# A nanobody against a Coriobacteriales DUF3783 domain-containing protein

Target sequence: MPCAVLWGLPSDGEKGASVRAILHDMGVVTRTVTPEHLGDTAGACARLAGFRPAPMPYTGPSPECEEFVLLCGLSDAQVDEYLEKSREAGCVVPHKALLTKINRTWPLNLLMKAVVEEHERLN

Starting nanobody, numbered sequentially along the chain: QVQLQESGGGLVQPGGSLRLSCAASGSILSIPAMGWYRQAPGKQREQVATIIMKNFPNYADSVKGRFTISRDNAKNTVYLQMNSLKPEDTAVYYCNAALGFSILGSDQSWGQGTQVTVSS

Modelled complex:
Amino acid sequence: MPCAVLWGLPSDGEKGASVRAILHDMGVVTRTVTPEHLGDTAGACARLAGFRPAPMPYTGPSPECEEFVLLCGLSDAQVDEYLEKSREAGCVVPHKALLTKINRTWPLNLLMKAVVEEHERLN
Amino acid sequence: QVQLQESGGGLVQPGGSLRLSCAASGSILSIPAMGWYRQAPGKQREQVATIIMKNFPNYADSVKGRFTISRDNAKNTVYLQMNSLKPEDTAVYYCNAALGFSILGSDQSWGQGTQVTVSS
């Protein structure tokens, strides 16, 4: 089932609502991450079978990125559609990733850090 | 892009130890994540141990306390120290270097693998 894991995009904010509207119209379920779950694996945040939340709440530093989108189980065409629609609607989230067999076991906060560092390296 | 060569596999009795090495063809200083995965016959490849963002080891539950991953930047090598080996650890072990994680696409390299067999 395709889903999107969202950080820093509150549903009652204009940008967070716009991102959710695009994803919901595409049949993509959205899941909001709260600070205590930043130590859960990316797979657990996406609710993949066999992945469980961390036993203890996250107490580490706040992520460097203010906003983050993790796309899970979308086809290549769906990813392209999300990117185009977010651009057209003016709600582009700069830090974003796809869930993969490599990163699904990573604590979400570390995946975010890796994406921030990758983004800085490429820009 | 980076080429990876595993070594150190072999046949060992239960309770024994092995140390796997993964030598990279170039500097690993800029590689944010390197790790070990394994695949037993008829099973999917699974994560064993990864050093994430250079400093954060991450282990599969089944190997915690028995396996230790380490990274030697001067030698461009990642190690997996495997202690208290069990028959269920029998698999081909693969080294992975992950350089890209964003939506722009996965950028990663795999080694060809080294066989570990734990048998009495």
């Amino acid at each position: 089932m395709p889903c999107a894991v969202l950080w820093g995009l509150p549903s009652d904010g204009e940008k967070g609502a716009s991102v959710r509207a695009i994803l919901h119209d595409m049949g993509v379920v959205t899941r909001t991450v709260t600070p205590e779950h930043l130590g859960d694996t990316a797979g657990a945040c996406a609710r993949l079978a066999g992945f469980r939340p961390a036993p203890m709440p996250y107490t580490g530093p706040s992520p460097e990125c203010e906003e983050f989108v993790l796309l899970c189980g979308l086809s290549d065409a769906q990813v392209d559609e999300y990117l185009e629609k977010s651009r057209e609607a003016g709600c582009v989230v700069p830090h974003k990733a796809l869930l993969t067999k490599i990163n699904r076991t990573w604590p979400l906060n570390l995946l975010m850090k890796a994406v921030v560092e990758e983004h800085e390296r490429l820009n | 892009q980076v080429q990876l060569q595993e070594s150190g596999g072999g046949l060992v009795q239960p309770g024994g130890s092995l140390r796997l090495s993964c030598a990279a063809s170039g500097s690993i200083l800029s590689i944010p994540a390197m790790g070990w995965y394994r695949q037993a016959p008829g099973k999917q490849r699974e994560q064993v141990a990864t050093i994430i963002m250079k400093n954060f080891p991450n282990y599969a539950d089944s190997v915690k306390g028995r396996f230790t991953i380490s990274r030697d930047n001067a030698k461009n090598t990642v190690y997996l120290q495997m202690n208290s080996l069990k028959p269920e650890d029998t698999a081909v072990y693969y080294c992975n270097a992950a350089l890209g994680f964003s939506i722009l696409g996965s950028d990663q390299s795999w080694g060809q693998g080294t066989q570990v067999t734990v048998s009495s």

No binding measurements entered this account; every structure and effect was predicted.

## The CDR2 contacts

Round 1 introduced p.Asn58Ile into CDR2, where Asn58 had hydrogen-bonded to the backbone of target Thr105. The predicted effect on binding was null, and the starting design remained the baseline. Isoleucine rested against Thr105, and binder Met53, Phe56 and Phe101 picked up contacts with target Leu110, Pro107 and Leu111, respectively. Nonpolar packing may have offset the lost bond.

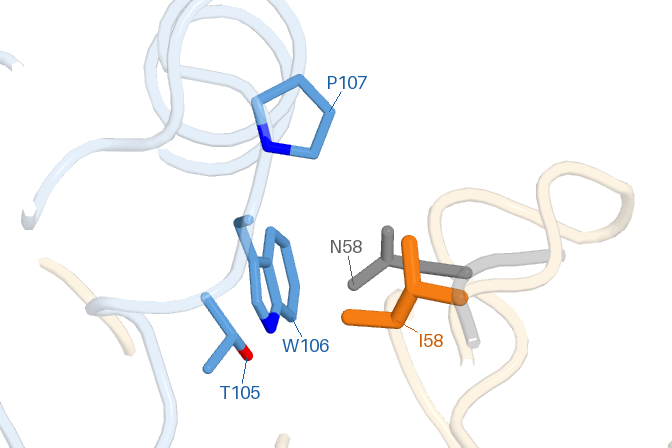
Close-up of p.Asn58Ile with target Thr105, Trp106 and Pro107, showing the old side chain in gray, the new one in orange and target residues in blue. Each close-up shows one of several predicted models, with close polar atoms joined by dashes; the text follows the consensus of the predictions, so the two can differ.

Round 2 tested p.Met53Asn. In CDR2, Met53 had lain across Lys113, Ala114 and Glu117 of a target helix. Against the baseline, the variant was predicted to bind far more weakly, and it was dropped. It could not be placed reliably on the target. Short, polar asparagine probably could not cover the alanine and the aliphatic stems of its charged neighbors.

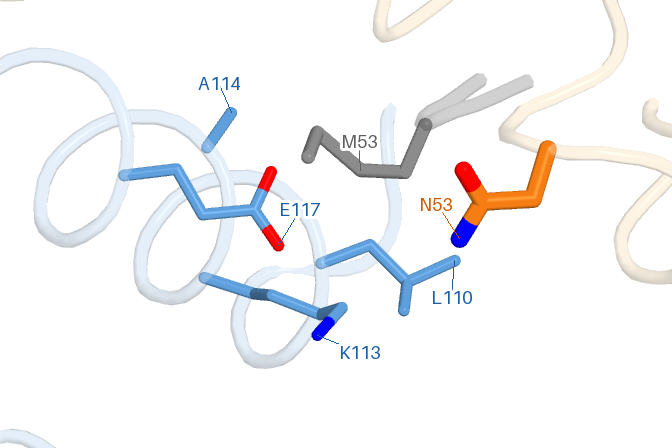
Position of p.Met53Asn beside target Leu110, Lys113, Ala114 and Glu117.

## The CDR3 loop

Round 3 made p.Phe101Leu. Phe101 had contacted target Trp106 and Ala114, with its backbone hydrogen-bonded to Glu118. The modelled verdict was a probable improvement, and the variant became the baseline. Leucine kept those interactions, while binder Thr50 reached target Trp106, Met53 reached Leu110 and Ile103 reached Ala97. The smaller hydrophobic side chain may have let the surfaces settle closer together.

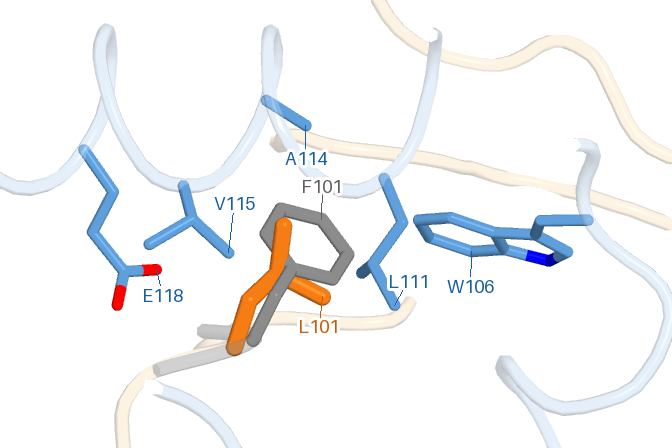
The p.Phe101Leu site with target Trp106, Leu111, Ala114, Val115 and Glu118.

Round 4 changed the preceding residue with p.Gly100Val. Gly100 had only grazed target Glu118. The computed effect on binding was strongly unfavorable, so glycine stayed. Valine also just brushed Glu118, leaving the result unexplained by contacts. Its branched side chain may have strained the loop's backbone.

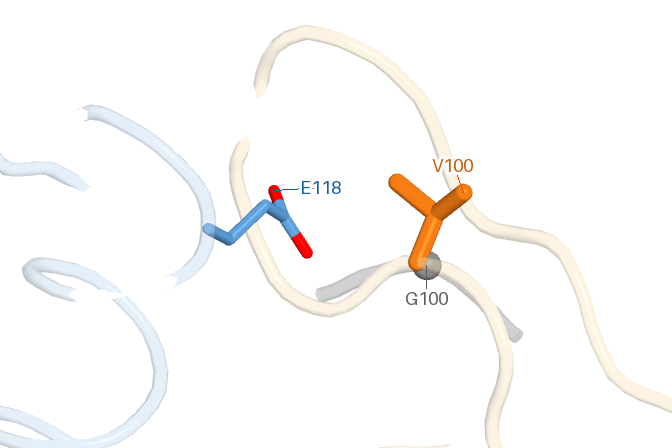
Close-up of p.Gly100Val and target Glu118.

Round 5 combined p.Ala98Val and p.Leu104Arg. Ala98 had made marginal contact with target Ile102, and Leu104 had no lasting partner. This variant was predicted to bind much more tightly and replaced the baseline. Val98 pressed against target Trp106, and Arg104 formed a salt bridge with Asp80. Binder Ser30 gained a hydrogen bond to target Arg121 and Leu101 reached Val115, although Ile103 lost its contact with Val79 and its backbone bond to Lys96. Fuller packing and the new charge pair were both plausible causes, but neither mutation was tested alone.

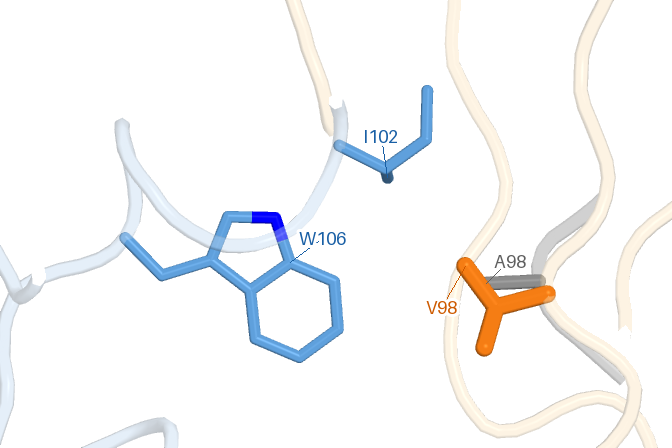
The p.Ala98Val site with target Ile102 and Trp106.

## CDR1 and CDR2 side chains

Round 6 tried p.Asn58Ile on the new baseline, in which Asn58 still bonded to the backbone of target Thr105. It came out as a probable wash in the predictions and was not kept. This time isoleucine lay against target Trp106 and Pro107, while binder Met53 lost touch with Leu110. Trading the hydrogen bond for packing again appeared to be an even exchange.

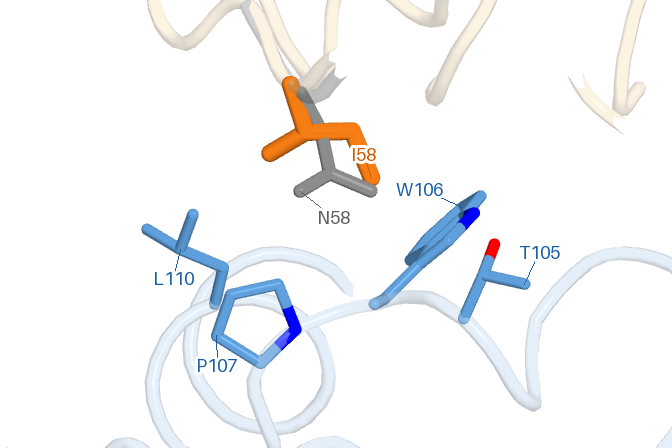
Close-up of p.Asn58Ile with target Thr105, Trp106, Pro107 and Leu110.

Round 7 paired p.Ser30Tyr in CDR1 with p.Asn58Trp. Ser30 had hydrogen-bonded to target Arg121, and Asn58 to the Thr105 backbone. The pair's predicted effect was strongly unfavorable, and both were discarded. Tyr30 bonded to target Glu117 and leaned on Arg121. Trp58 contacted Thr105 without a hydrogen bond, and framework Gln47 lost its packing there. Either ring might have been too bulky for its site.

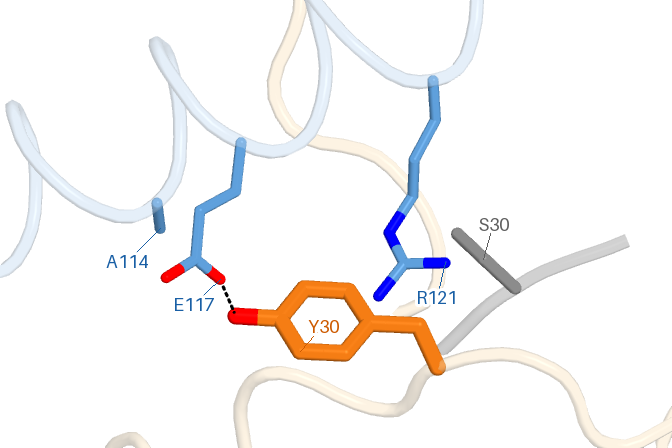
The p.Ser30Tyr site with target Ala114, Glu117 and Arg121.

Round 8 added a hydroxyl in CDR2 through p.Phe56Tyr. Phe56 had rested on target Leu110 and Lys113. The variant and the baseline were expected to bind about equally, so phenylalanine was retained. Tyrosine kept both contacts, while the bond from binder Ser30 to target Arg121 disappeared. The hydroxyl apparently found no useful partner.

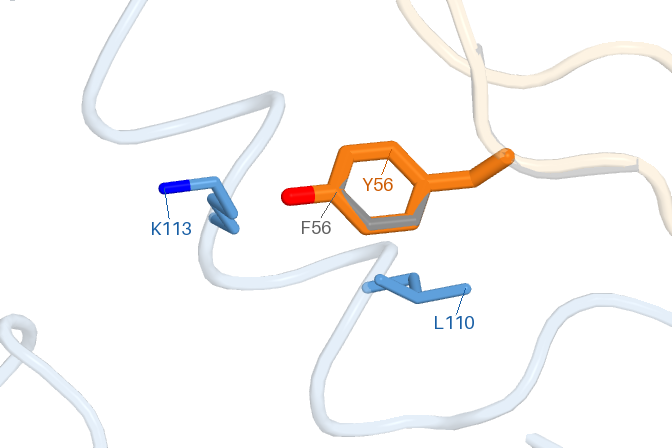
Close-up of p.Phe56Tyr with target Leu110 and Lys113.

## Along the target helix from Leu110 to Arg121

Round 9 placed p.Ser102Trp in CDR3, where the Ser102 backbone had hydrogen-bonded to target Glu118. The computed verdict was a probable impairment, and the baseline stood. Tryptophan kept that bond, added a side-chain bond to Glu118 and covered both Glu118 and Leu122. Binder Gln108 gained contact with target Ile102, while Met53 lost Leu110. The richer local contacts did not explain the decline, though accommodating the large ring may have shifted the fit.

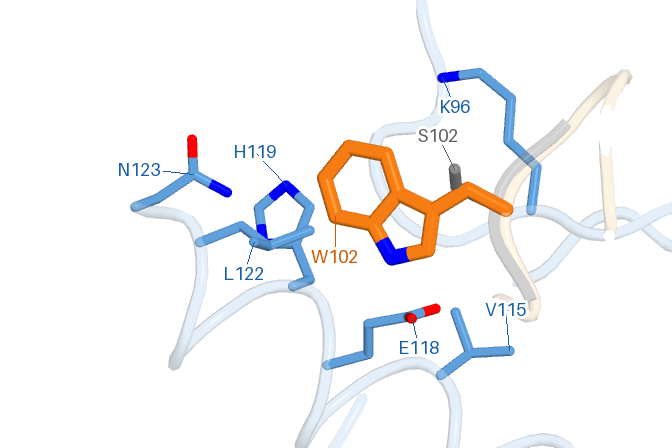
The p.Ser102Trp site with target Lys96, Val115, Glu118, His119, Leu122 and Asn123.

Round 10 shrank two side chains with p.Ser30Gly and p.Phe56Ser. Ser30 had bonded to target Arg121, and Phe56 had covered Leu110 and Lys113. Their joint effect on predicted binding was essentially null, and neither was adopted. Gly30 merely skimmed Arg121, and Ser56 retained only Leu110. This suggested that neither the serine's bond nor the aromatic ring was essential.

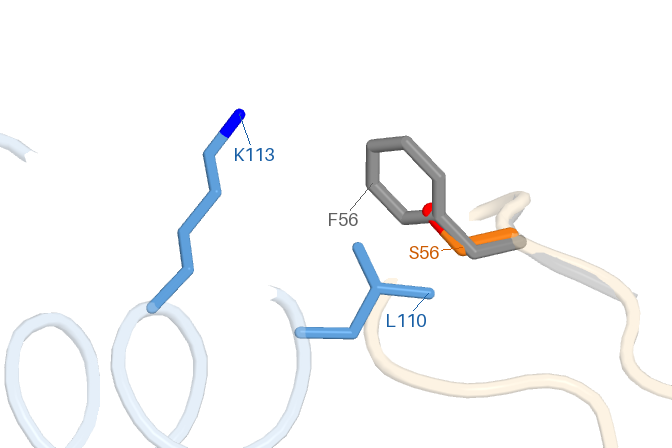
Close-up of p.Phe56Ser with target Leu110 and Lys113.

Round 11 introduced p.Gly100Pro at the CDR3 glycine that lightly touched target Glu118. The variant was predicted to bind much more weakly than the baseline and was set aside. Proline packed against Glu118, and binder Gln108 reached target Ile102. However, binder Tyr37, Gln47 and Thr50 lost their packing on target Ile102, Thr105 and Trp106, respectively. Proline restricts the backbone, so a reshaped loop may have tilted the nanobody.

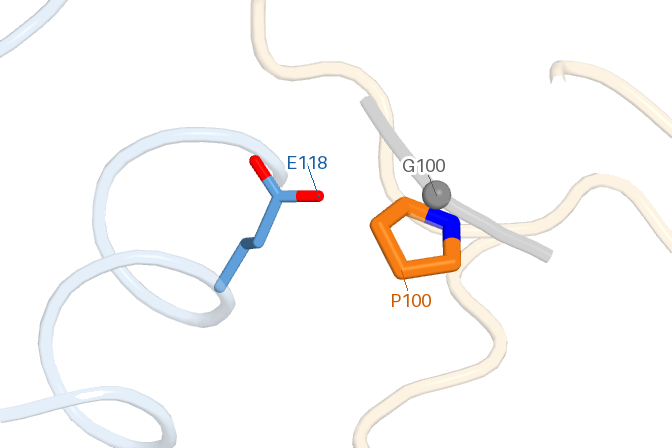
Close-up of p.Gly100Pro and target Glu118.

## The patch around target Ile102 and Trp106

Round 12 made p.Ala33Lys in CDR1. Ala33 had sat against Trp106, on a target loop. The predictions pointed to a severe impairment, so alanine stayed. No dependable binding pose emerged. A long, charged side chain probably had neither room nor a compensating charge among the residues enclosing the tryptophan.

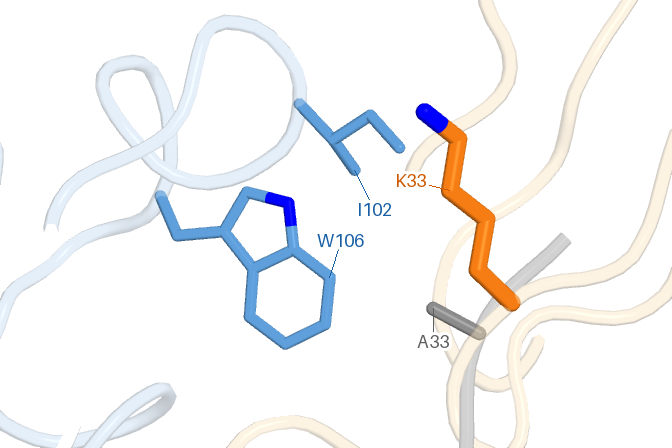
Position of p.Ala33Lys beside target Ile102 and Trp106.

Round 13 combined p.Thr50Met in CDR2 with p.Asn96Trp at the base of CDR3. Thr50 had touched target Trp106, and Asn96 target Ile102. The modelled effect on binding was strongly unfavorable, and the baseline was unchanged. Both replacements kept those partners, and binder Phe56, Asn58 and Leu101 gained interactions with target Pro107, Thr105 and Leu111, respectively. Binder Tyr37 lost target Ile102, however, while Gln47 lost its packing on Thr105 and Met53 lost Leu110. Added bulk may have pushed the framework away, though the two mutations' shares could not be separated.

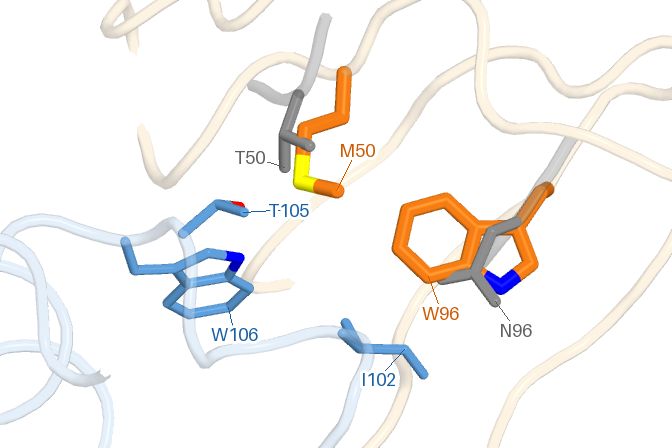
The p.Thr50Met and p.Asn96Trp sites with target Ile102, Thr105 and Trp106.

## CDR2 and CDR3 from target Thr105 to Glu118

Round 14 tested p.Met53Leu with p.Gly100Ser. Met53 had spanned target Leu110, Lys113, Ala114 and Glu117, while Gly100 had grazed Glu118. The variant was predicted to bind about as well as the baseline and was not carried forward. Leu53 kept all but Leu110, Ser100 hydrogen-bonded to Glu118, and binder Leu101 reached target Leu111. The bonds from binder Ser30 to target Arg121 and from the Ser102 backbone to Glu118 were lost. Leucine seemed to preserve the nonpolar cover, and serine may have constrained the loop less than valine or proline, although opposing effects could have cancelled.

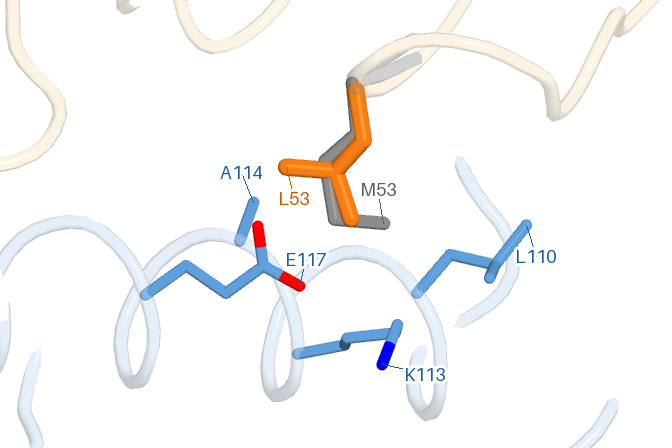
Close-up of p.Met53Leu with target Leu110, Lys113, Ala114 and Glu117.

Round 15 made p.Ser102Asn, at the CDR3 residue whose backbone bonded to target Glu118. The computed result was a probable wash, and serine was kept. Asparagine preserved the bond and added nothing. Because the interaction ran through the main chain, either small polar residue could presumably support it.

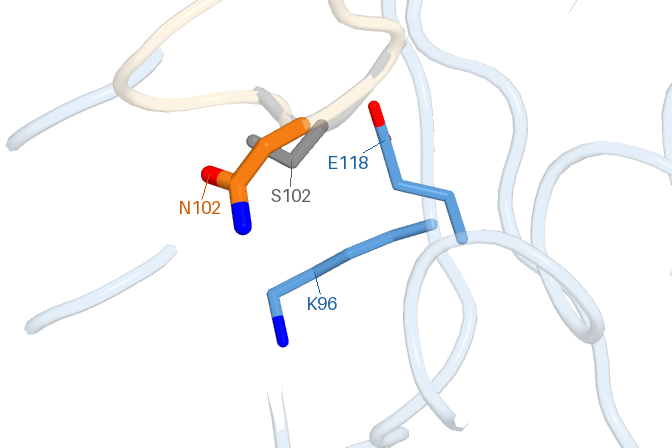
The p.Ser102Asn site with target Lys96 and Glu118.

Round 16 introduced p.Asn58His in place of the CDR2 asparagine bonded to the backbone of target Thr105. Its predicted effect on binding was unfavorable, and it was rejected. Histidine kept the bond and packed against Thr105 and Pro107, while binder Ser30 lost its bond to target Arg121. That loss had been tolerated in other rounds, so the contacts offered no clear explanation. A rigid ring may have fitted less easily than asparagine or isoleucine.

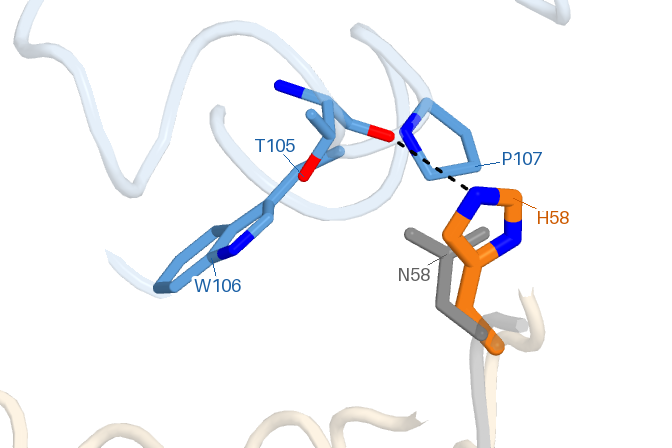
Close-up of p.Asn58His with target Thr105, Trp106 and Pro107.

## What the target favored

The best design was the round 5 baseline, carrying p.Ala98Val, p.Phe101Leu and p.Leu104Arg. It had a confidently modelled interface and was predicted to bind far better than the starting nanobody.

Its sequence: QVQLQESGGGLVQPGGSLRLSCAASGSILSIPAMGWYRQAPGKQREQVATIIMKNFPNYADSVKGRFTISRDNAKNTVYLQMNSLKPEDTAVYYCNAVLGLSIRGSDQSWGQGTQVTVSS

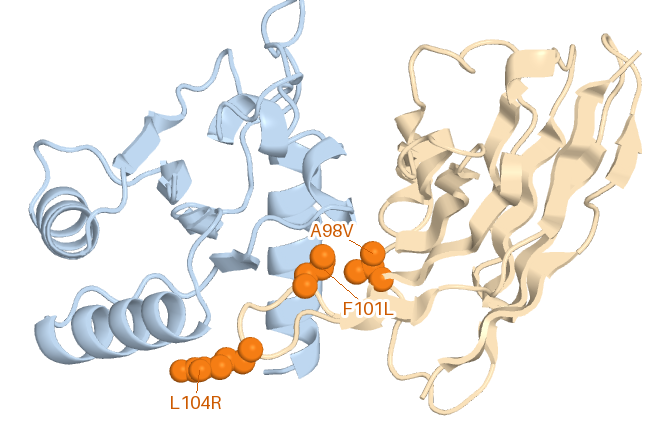
The whole final complex, with the target in pale blue, the binder in pale orange and the side chains that differ from the start as orange spheres.

The predictions favored small to medium, uncharged side chains around target Trp106, supplied by binder Ala33, Thr50, Ile52, Val98 and Leu101. Beside them, binder Tyr37, Asn96 and Trp110 met target Ile102, and Gln47 and Asn58 hydrogen-bonded to Thr105. The target helix suited a nonpolar residue at binder position 53 and CDR3 backbone bonds to Glu118, with glycine or perhaps serine at 100 and a small polar residue at 102. Binder Ile103 lay on target Leu71, Leu83 and the Lys96–Leu98 strand, and Arg104 paired with Asp80, though its benefit was seen only together with Val98.

Binder positions 30 and 56 tolerated smaller residues, and 58 accepted isoleucine. The predictions argued against lysine at 33, asparagine at 53, histidine at 58, valine or proline at 100 and tryptophan at 102, as well as the bulky pairs tried at 30 and 58 and at 50 and 96. Overall they favored a close fit with modest side chains over extra contacts gained through bulk.